# Mutating a nanobody against a PTS EIIB type-3 domain-containing protein

The target is a PTS EIIB type-3 domain-containing protein: MKKIYLFCSAGMSTSMLAQEMQNVADAHGLPLEVKAYSHSKIGDIVEQLHPDCILLGPQVKYLYEETNRRFKETAPVAVIDASDYGMMNGEKVLKTAIKLIKSFKK

The starting nanobody, numbered sequentially rather than by an antibody scheme: EVQLQASGGGLVQPGGSLRLSCAASGISVSRLFMSWYRQAPGKQREVVATIDSDGTPKYQDSVEGRFTISRDMAKNTVYLQMNSLKPEDTAVYFCNAFDDDGRGGEYWGQGTQVTVSS

Modelled complex:
Amino acid sequence: MKKIYLFCSAGMSTSMLAQEMQNVADAHGLPLEVKAYSHSKIGDIVEQLHPDCILLGPQVKYLYEETNRRFKETAPVAVIDASDYGMMNGEKVLKTAIKLIKSFKK
Amino acid sequence: EVQLQASGGGLVQPGGSLRLSCAASGISVSRLFMSWYRQAPGKQREVVATIDSDGTPKYQDSVEGRFTISRDMAKNTVYLQMNSLKPEDTAVYFCNAFDDDGRGGEYWGQGTQVTVSS
């Protein structure tokens, strides 16, 4: 089971996107867990649950450099494209996360 | 404090038009990625249209060609012009914004009811 976790300033939109990504994964029979968490919990969640991919919502993209510096050796870190986030394009975000996981563990 | 105030809903006949407004305060719309969502009774809230901080619009397939999202920088307001309205467009409409510069915050306005009925 690969874990793809989204971190944001907490809100319905990020939970909606995570659910859309989970629906796409389930429809294709992919063993993926997609969950959304508050950005204030990045450290705790990453250290306790060990996600395979760390996605930041566009509203917290200012956290990218610190988050990547801290966790880049354990999981890929990326900022979700604002248009994909705003249009709830769960399929494209999921495909991006899968590519990051594959590239990370060569 | 950032606030969004949505307005302009109402009752119209099929084929009619309405313009929704989302007035922002506390931040310039030039910094915001703004969206219109809608939610019909018993259904999930869905995105209808977006306008990014550069002013580039995008639309859900079912409304493209009928709805236009735009903004007025002087009034710090985003609009949704809804033409050729259909009964399936009946919903509570919500504006949403997030700071595209990544200073945090996602904001929701209160809903405005749109009813398309004979």

All structures and binding effects here come from computer modelling, not measurement.

## 1. What does F33M/G102R do?

Predicted affinity decreases. In the starting nanobody, Phe33 of CDR1 rests on the target's Ala82, Ser83 and Gly86, while Gly102 of CDR3 skims target residues Pro58 to Tyr62. The mutant cannot be placed reliably on the target, so its contacts are unknown and neither mutation can be singled out.

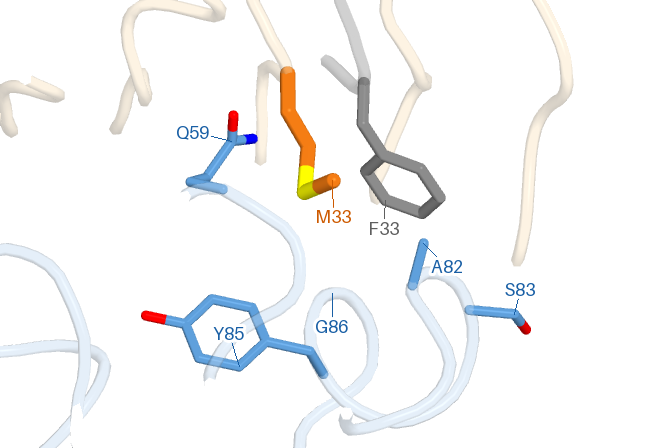
F33M near target Ala82, Ser83 and Gly86, with the old side chain gray, the new one orange and target residues blue. These views use one predicted model apiece and draw its polar contacts as dashes; the text counts only contacts that most of the models share.

## 2. How does E106L fare?

The modelled interaction gets weaker. The binder's Glu106, in CDR3, hydrogen-bonds to Ser13 on a target helix. Leucine's side chain cannot make that bond, a plausible reason for the loss, though the mutant's pose is uncertain.

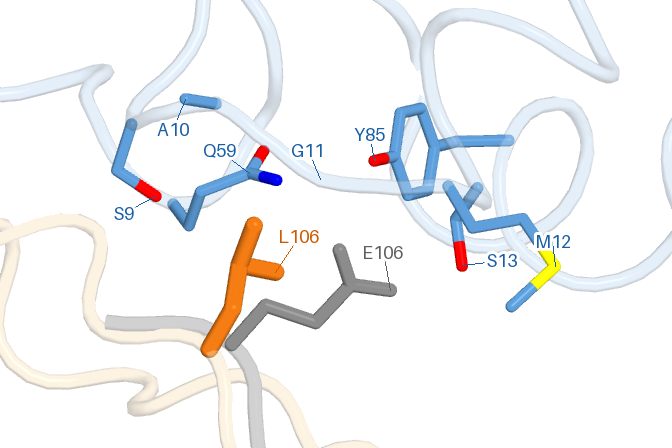
E106L laid onto the earlier pose, near target Ser13, Gln59 and Tyr85.

## 3. And E106Q?

Predicted affinity is lower here too, and the pose is again unsettled. Glutamine keeps glutamate's shape and can hydrogen-bond, but it is neutral. This suggests that the charged carboxylate matters opposite the target's Ser13.

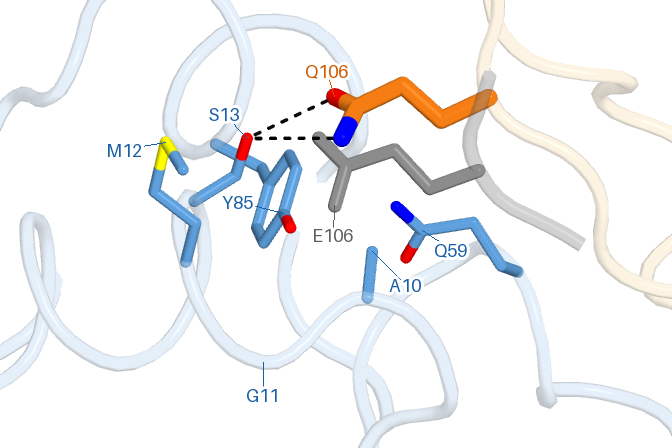
E106Q with target Met12, Ser13, Gln59 and Tyr85.

## 4. What happens with N96D?

Predicted affinity drops. The binder's Asn96, at the base of CDR3, has no lasting contact with the target, and the negatively charged aspartate version gives no dependable pose. The contacts don't explain this result.

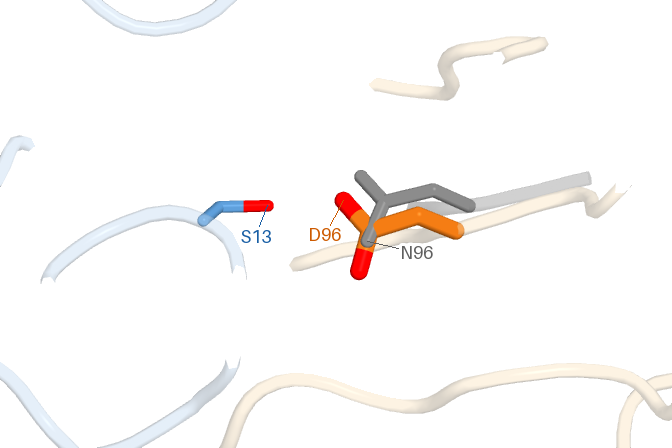
N96D and target Ser13.

## 5. What does G102R do alone?

It weakens the modelled interaction and leaves the pose uncertain. The binder's Gly102 lies near the target's Lys61, where a bulky, positive arginine might be crowded or repelled. Since this mutation is harmful alone, design 1 says little about F33M.

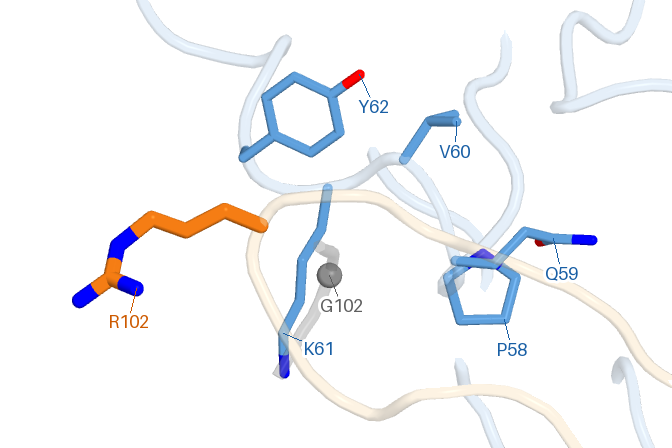
G102R laid onto the earlier pose, beside target Pro58 to Tyr62.

## 6. How does F33R/Y59R compare?

Predicted affinity falls sharply. The binder's Phe33 covers the small target residues Ala82, Ser83 and Gly86, and its Tyr59, in CDR2, grazes target Met87. Charged arginines may suit these uncharged surfaces poorly, but no trustworthy pose emerges and the two effects cannot be separated.

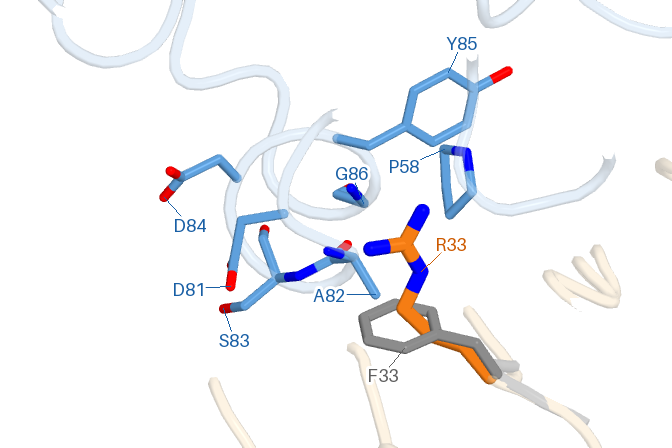
F33R laid onto the earlier pose, near target Ala82, Ser83 and Gly86.

## 7. What about S35A/E106L?

The modelled interaction gets much weaker, with no clear pose. Besides removing the binder side chain that bonds to target Ser13, this design strips the hydroxyl from CDR1's Ser35, which just reaches target Gly86. The loss exceeds that of E106L alone, so S35A probably adds a cost.

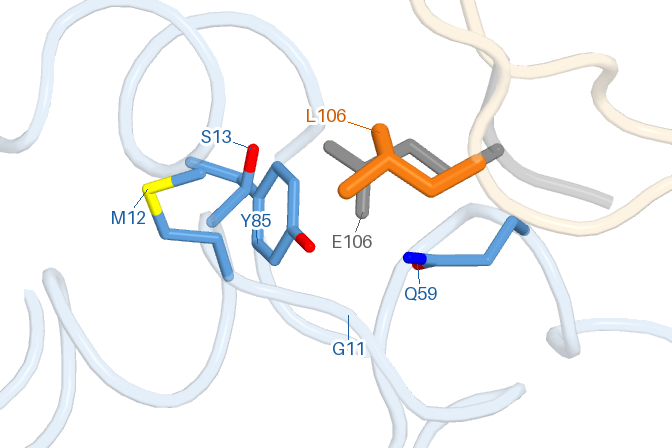
E106L laid onto the earlier pose, with target Ser13, Gln59 and Tyr85.

## 8. Where does F33L/F98W/D101N lead?

To lower predicted affinity. The binder's Phe98, in CDR3, nestles among target Pro58, Gln59, Ala82 and Tyr85, while its Asp101 only brushes target Lys61. Tryptophan may be too large for that niche, but the binder's Phe33 ring also disappears, and the pose is too uncertain to tell.

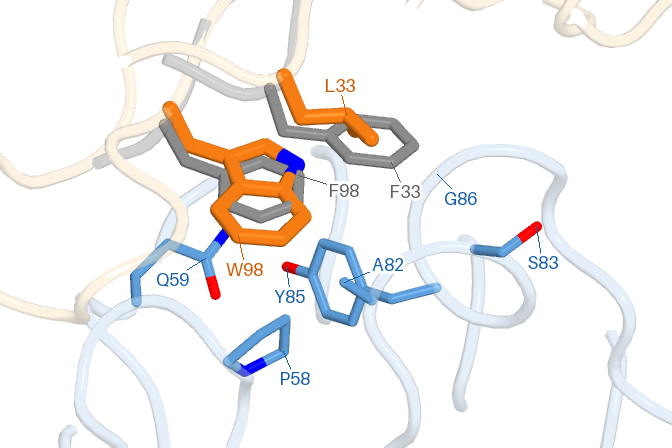
F98W and F33L among target Pro58, Gln59, Ala82, Tyr85 and Gly86.

## 9. What comes of F33Q/D99T/G104S?

Predicted affinity decreases, and the placement is unreliable. In the binder's CDR3, Asp99 has no regular target partner, but Gly104 makes a backbone-to-backbone hydrogen bond with target Gln59. Serine could distort that backbone, or polar glutamine could be a poor substitute for the binder's Phe33.

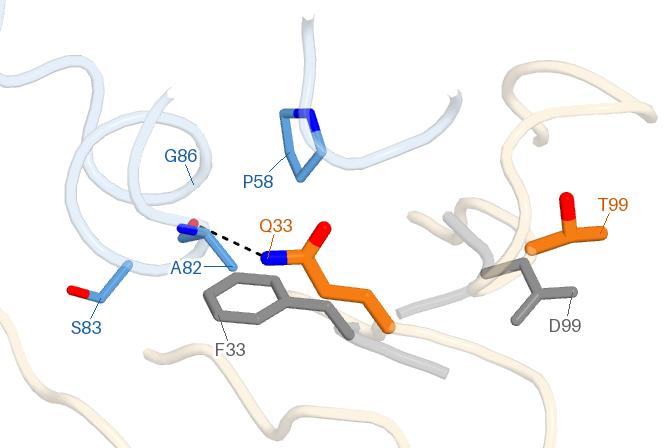
F33Q and D99T with target Pro58, Ala82, Ser83 and Gly86.

## 10. How about F33Y/K58Y/N96Y?

The modelled interaction is weaker. The binder's Lys58, in CDR2, hydrogen-bonds to target Ser83 and leans on Met87. Tyrosines replace that flexible chain, add a hydroxyl to the binder's Phe33 and enlarge its Asn96. Without a firm pose, the cause stays open.

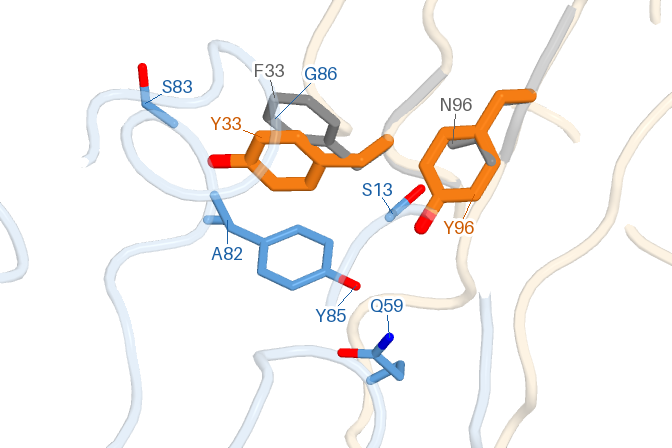
F33Y and N96Y laid onto the earlier pose, with target Ser13, Ala82, Ser83 and Gly86.

## 11. What is the effect of F98T/G102A?

Predicted affinity goes down, and the pose is unresolved. Threonine is probably too small to reach from target Pro58 to Tyr85 as the binder's Phe98 does. Replacing the binder's Gly102 may also restrict CDR3, which would fit the G102R result.

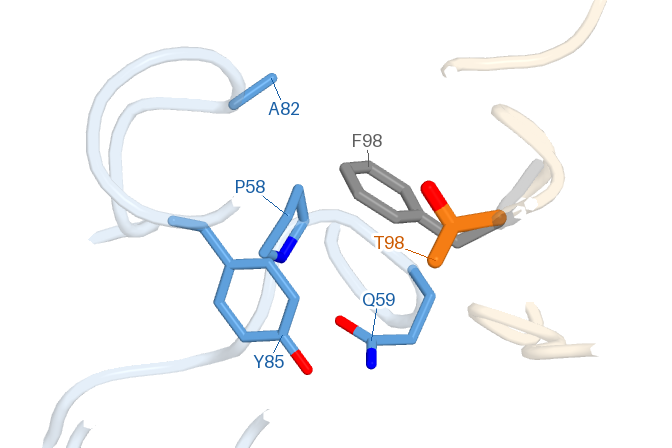
F98T laid onto the earlier pose, among target Pro58, Gln59, Ala82 and Tyr85.

## 12. What does E106I do?

It lowers predicted affinity and gives no reliable pose. Like leucine, isoleucine offers the target's Ser13 no hydrogen-bonding group, supporting the idea that this spot favors a carboxylate. The starting nanobody is still the current lead.

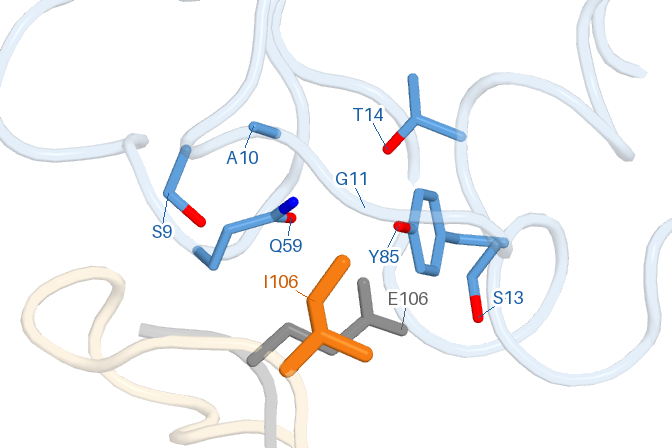
E106I near target Ser13, Gln59 and Tyr85.

## 13. How does D100I fare?

Predicted affinity increases, and this design becomes the current lead. In CDR3, Asp100 has a backbone hydrogen bond to target Lys61, whereas Ile100 only grazes Lys61 and Ala82. The binder's Glu106 also gains contact with target Ala10. Losing a bond can evidently be tolerated, perhaps because a nonpolar side chain is easier to shield from water here than a charged one.

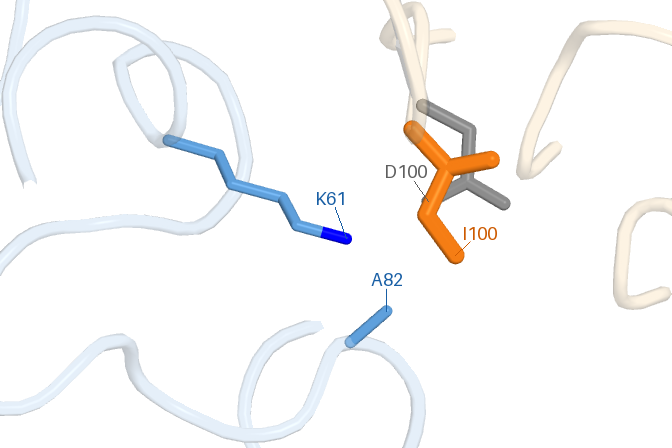
D100I with target Lys61 and Ala82.

## 14. What happens with V29L/D101K?

The modelled interaction gets stronger, and both mutations join the current lead. Binder position 29, in CDR1, has no consistent target contact before or after, and Lys101 loses Asp101's faint touch on target Lys61. The binder's Lys58 newly rests against target Ser83, but the contacts don't show why the pair helps or which mutation matters.

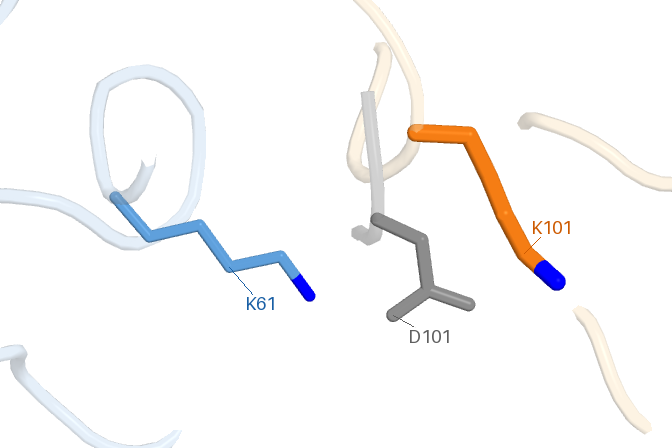
D101K and target Lys61.

## 15. What about T50L?

Predicted affinity is essentially unchanged, so the current lead stays. In CDR2, Thr50 lies against target Gly86 and Met87, while Leu50 lies against Ser83 and Met87. The binder's Phe98 gains target Gly86, and its Ile100 gains Pro58 and Ala82. However, binder Phe33 loses Ser83 and Gly86, and framework Arg45 loses target Met12. The gains and losses appear to cancel.

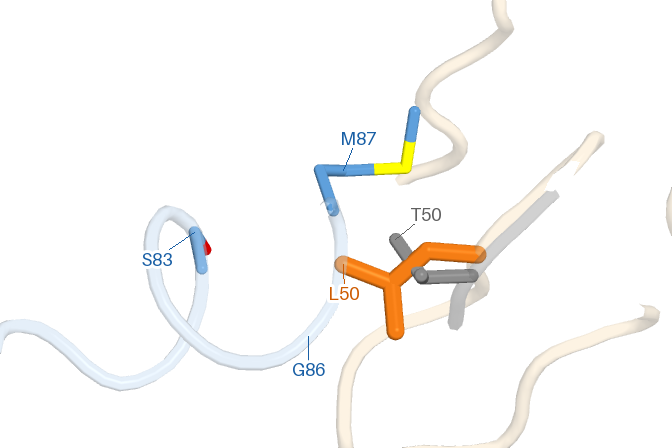
T50L against target Ser83, Gly86 and Met87.

## 16. What does I100L change?

The modelled interaction is about as strong as before, and the current lead keeps Ile100. That isoleucine brushes target Lys61, while leucine also lightly touches Pro58 and Ala82, and the binder's Gly104 gains a backbone hydrogen bond to target Ser9. The branching of this nonpolar side chain seems to matter little.

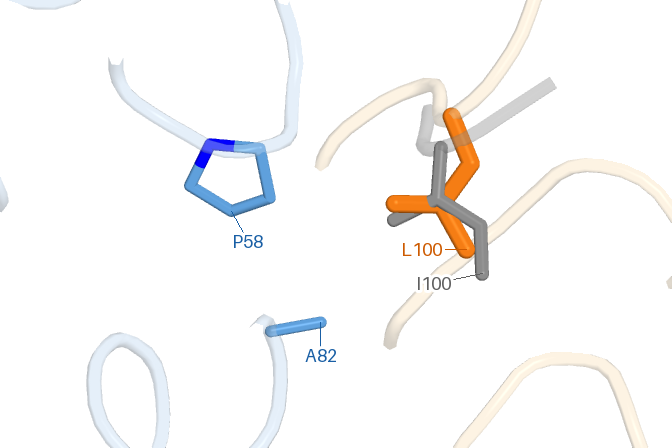
I100L near target Pro58 and Ala82.

## 17. How does T50L/D99T/K101Y compare?

Predicted affinity is higher, making this the current lead. The binder's Leu50 adds target Ser83 to the Gly86 and Met87 that threonine covered. Binder Phe33 gives up Ser83 and Gly86, and binder Lys58 loses its hydrogen bond to Ser83. In CDR3, Phe98 gains target Gly86, Ile100 gains Pro58, and Glu106 gains a hydrogen bond to Gln59.

T50L alone was neutral, so the improvement seems to need at least one of the other mutations. Yet Thr99, like Asp99, only skims target Gln59, and Tyr101, like Lys101, has no persistent contact. They may act indirectly by shaping CDR3.

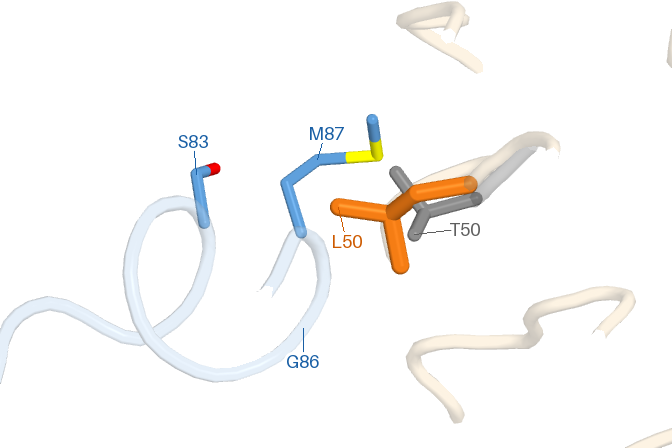
T50L with target Ser83, Gly86 and Met87.

## 18. What comes of L50A/I100F/E106D?

Predicted affinity decreases steeply. The binder's Ala50 keeps only target Met87, and its Phe33 shifts from Ala82 to Ser83 and Gly86. Binder Phe100 adds target Lys61 to Pro58. The shorter Asp106 touches target Ala10 and still bonds to Ser13 and Gln59, but loses glutamate's bond to Tyr85. Binder Arg45 also leaves target Met12. Shortening positions 50 and 106 is a plausible cause, though no mutation is isolated.

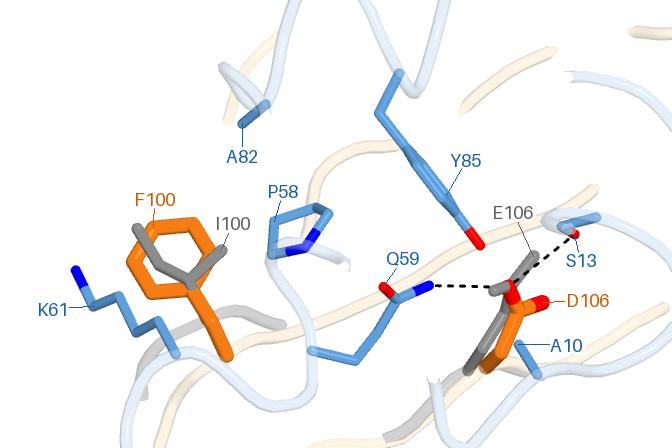
E106D and I100F with target Ser13, Pro58, Gln59, Lys61 and Tyr85.

## 19. And L50T/K58A/T99D?

The modelled interaction becomes far weaker. The binder's Thr50 and Ala58 both lose target Ser83 while keeping Met87, and its Asp99 still only skims target Gln59. Binder Phe33 regains Ser83 and Gly86, and Phe98 trades Gly86 for Gln59. Ile100 loses target Pro58, and Glu106 loses its bond to Gln59. The reversions appear to undo the arrangement of design 17, and trimming Lys58 may add to the cost.

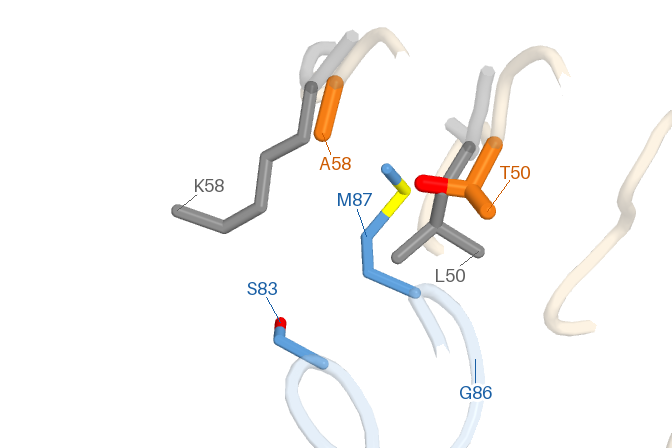
L50T and K58A beside target Ser83, Gly86 and Met87.

## What does this target want from a binder?

The best design overall is design 17, which carries V29L/T50L/D99T/D100I/D101Y relative to the start. Its predicted affinity is far higher than the starting nanobody's, and its interface is modelled with confidence.

Its sequence is: EVQLQASGGGLVQPGGSLRLSCAASGISLSRLFMSWYRQAPGKQREVVALIDSDGTPKYQDSVEGRFTISRDMAKNTVYLQMNSLKPEDTAVYFCNAFTIYGRGGEYWGQGTQVTVSS

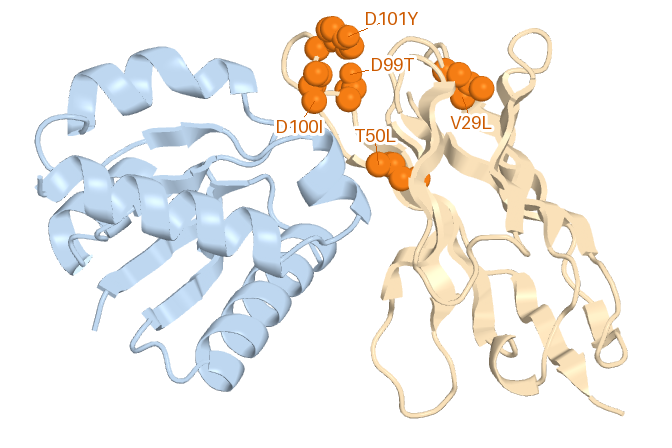
The whole final complex, with the target pale blue, the binder pale orange and side chains that differ from the start as orange spheres.

The predictions favor nonpolar cover for the target's helical stretch from Ala82 to Met87. The binder's Phe33 sits on Ala82, and its Phe98 spans Pro58, Ala82, Tyr85 and Gly86. Every design replacing either ring does worse, although always with other mutations present. Binder Leu50 and the long chain of Lys58 cover target Ser83 and Met87, with leucine favored only alongside the CDR3 changes.

The framework contributes too. Its Tyr37, Arg45 and Val47 together meet the target's Met12, Met16, Met87 and Met88, though no design tests alternatives there.

In CDR3, the predictions favor isoleucine or leucine over aspartate at position 100, near target Pro58. They also favor glutamate at 106, whose charge and reach appear to suit hydrogen bonds with target Ser13, Gln59 and Tyr85. The binder's Leu29, Thr99 and Tyr101 come with predicted gains, but their individual roles are unresolved.

The clearest things to avoid in the binder are neutral replacements for Glu106, aspartate at 96 and arginine at 102. Less certainly, the predictions argue against losing Ser35 or shortening the side chains at 50, 58 and 106.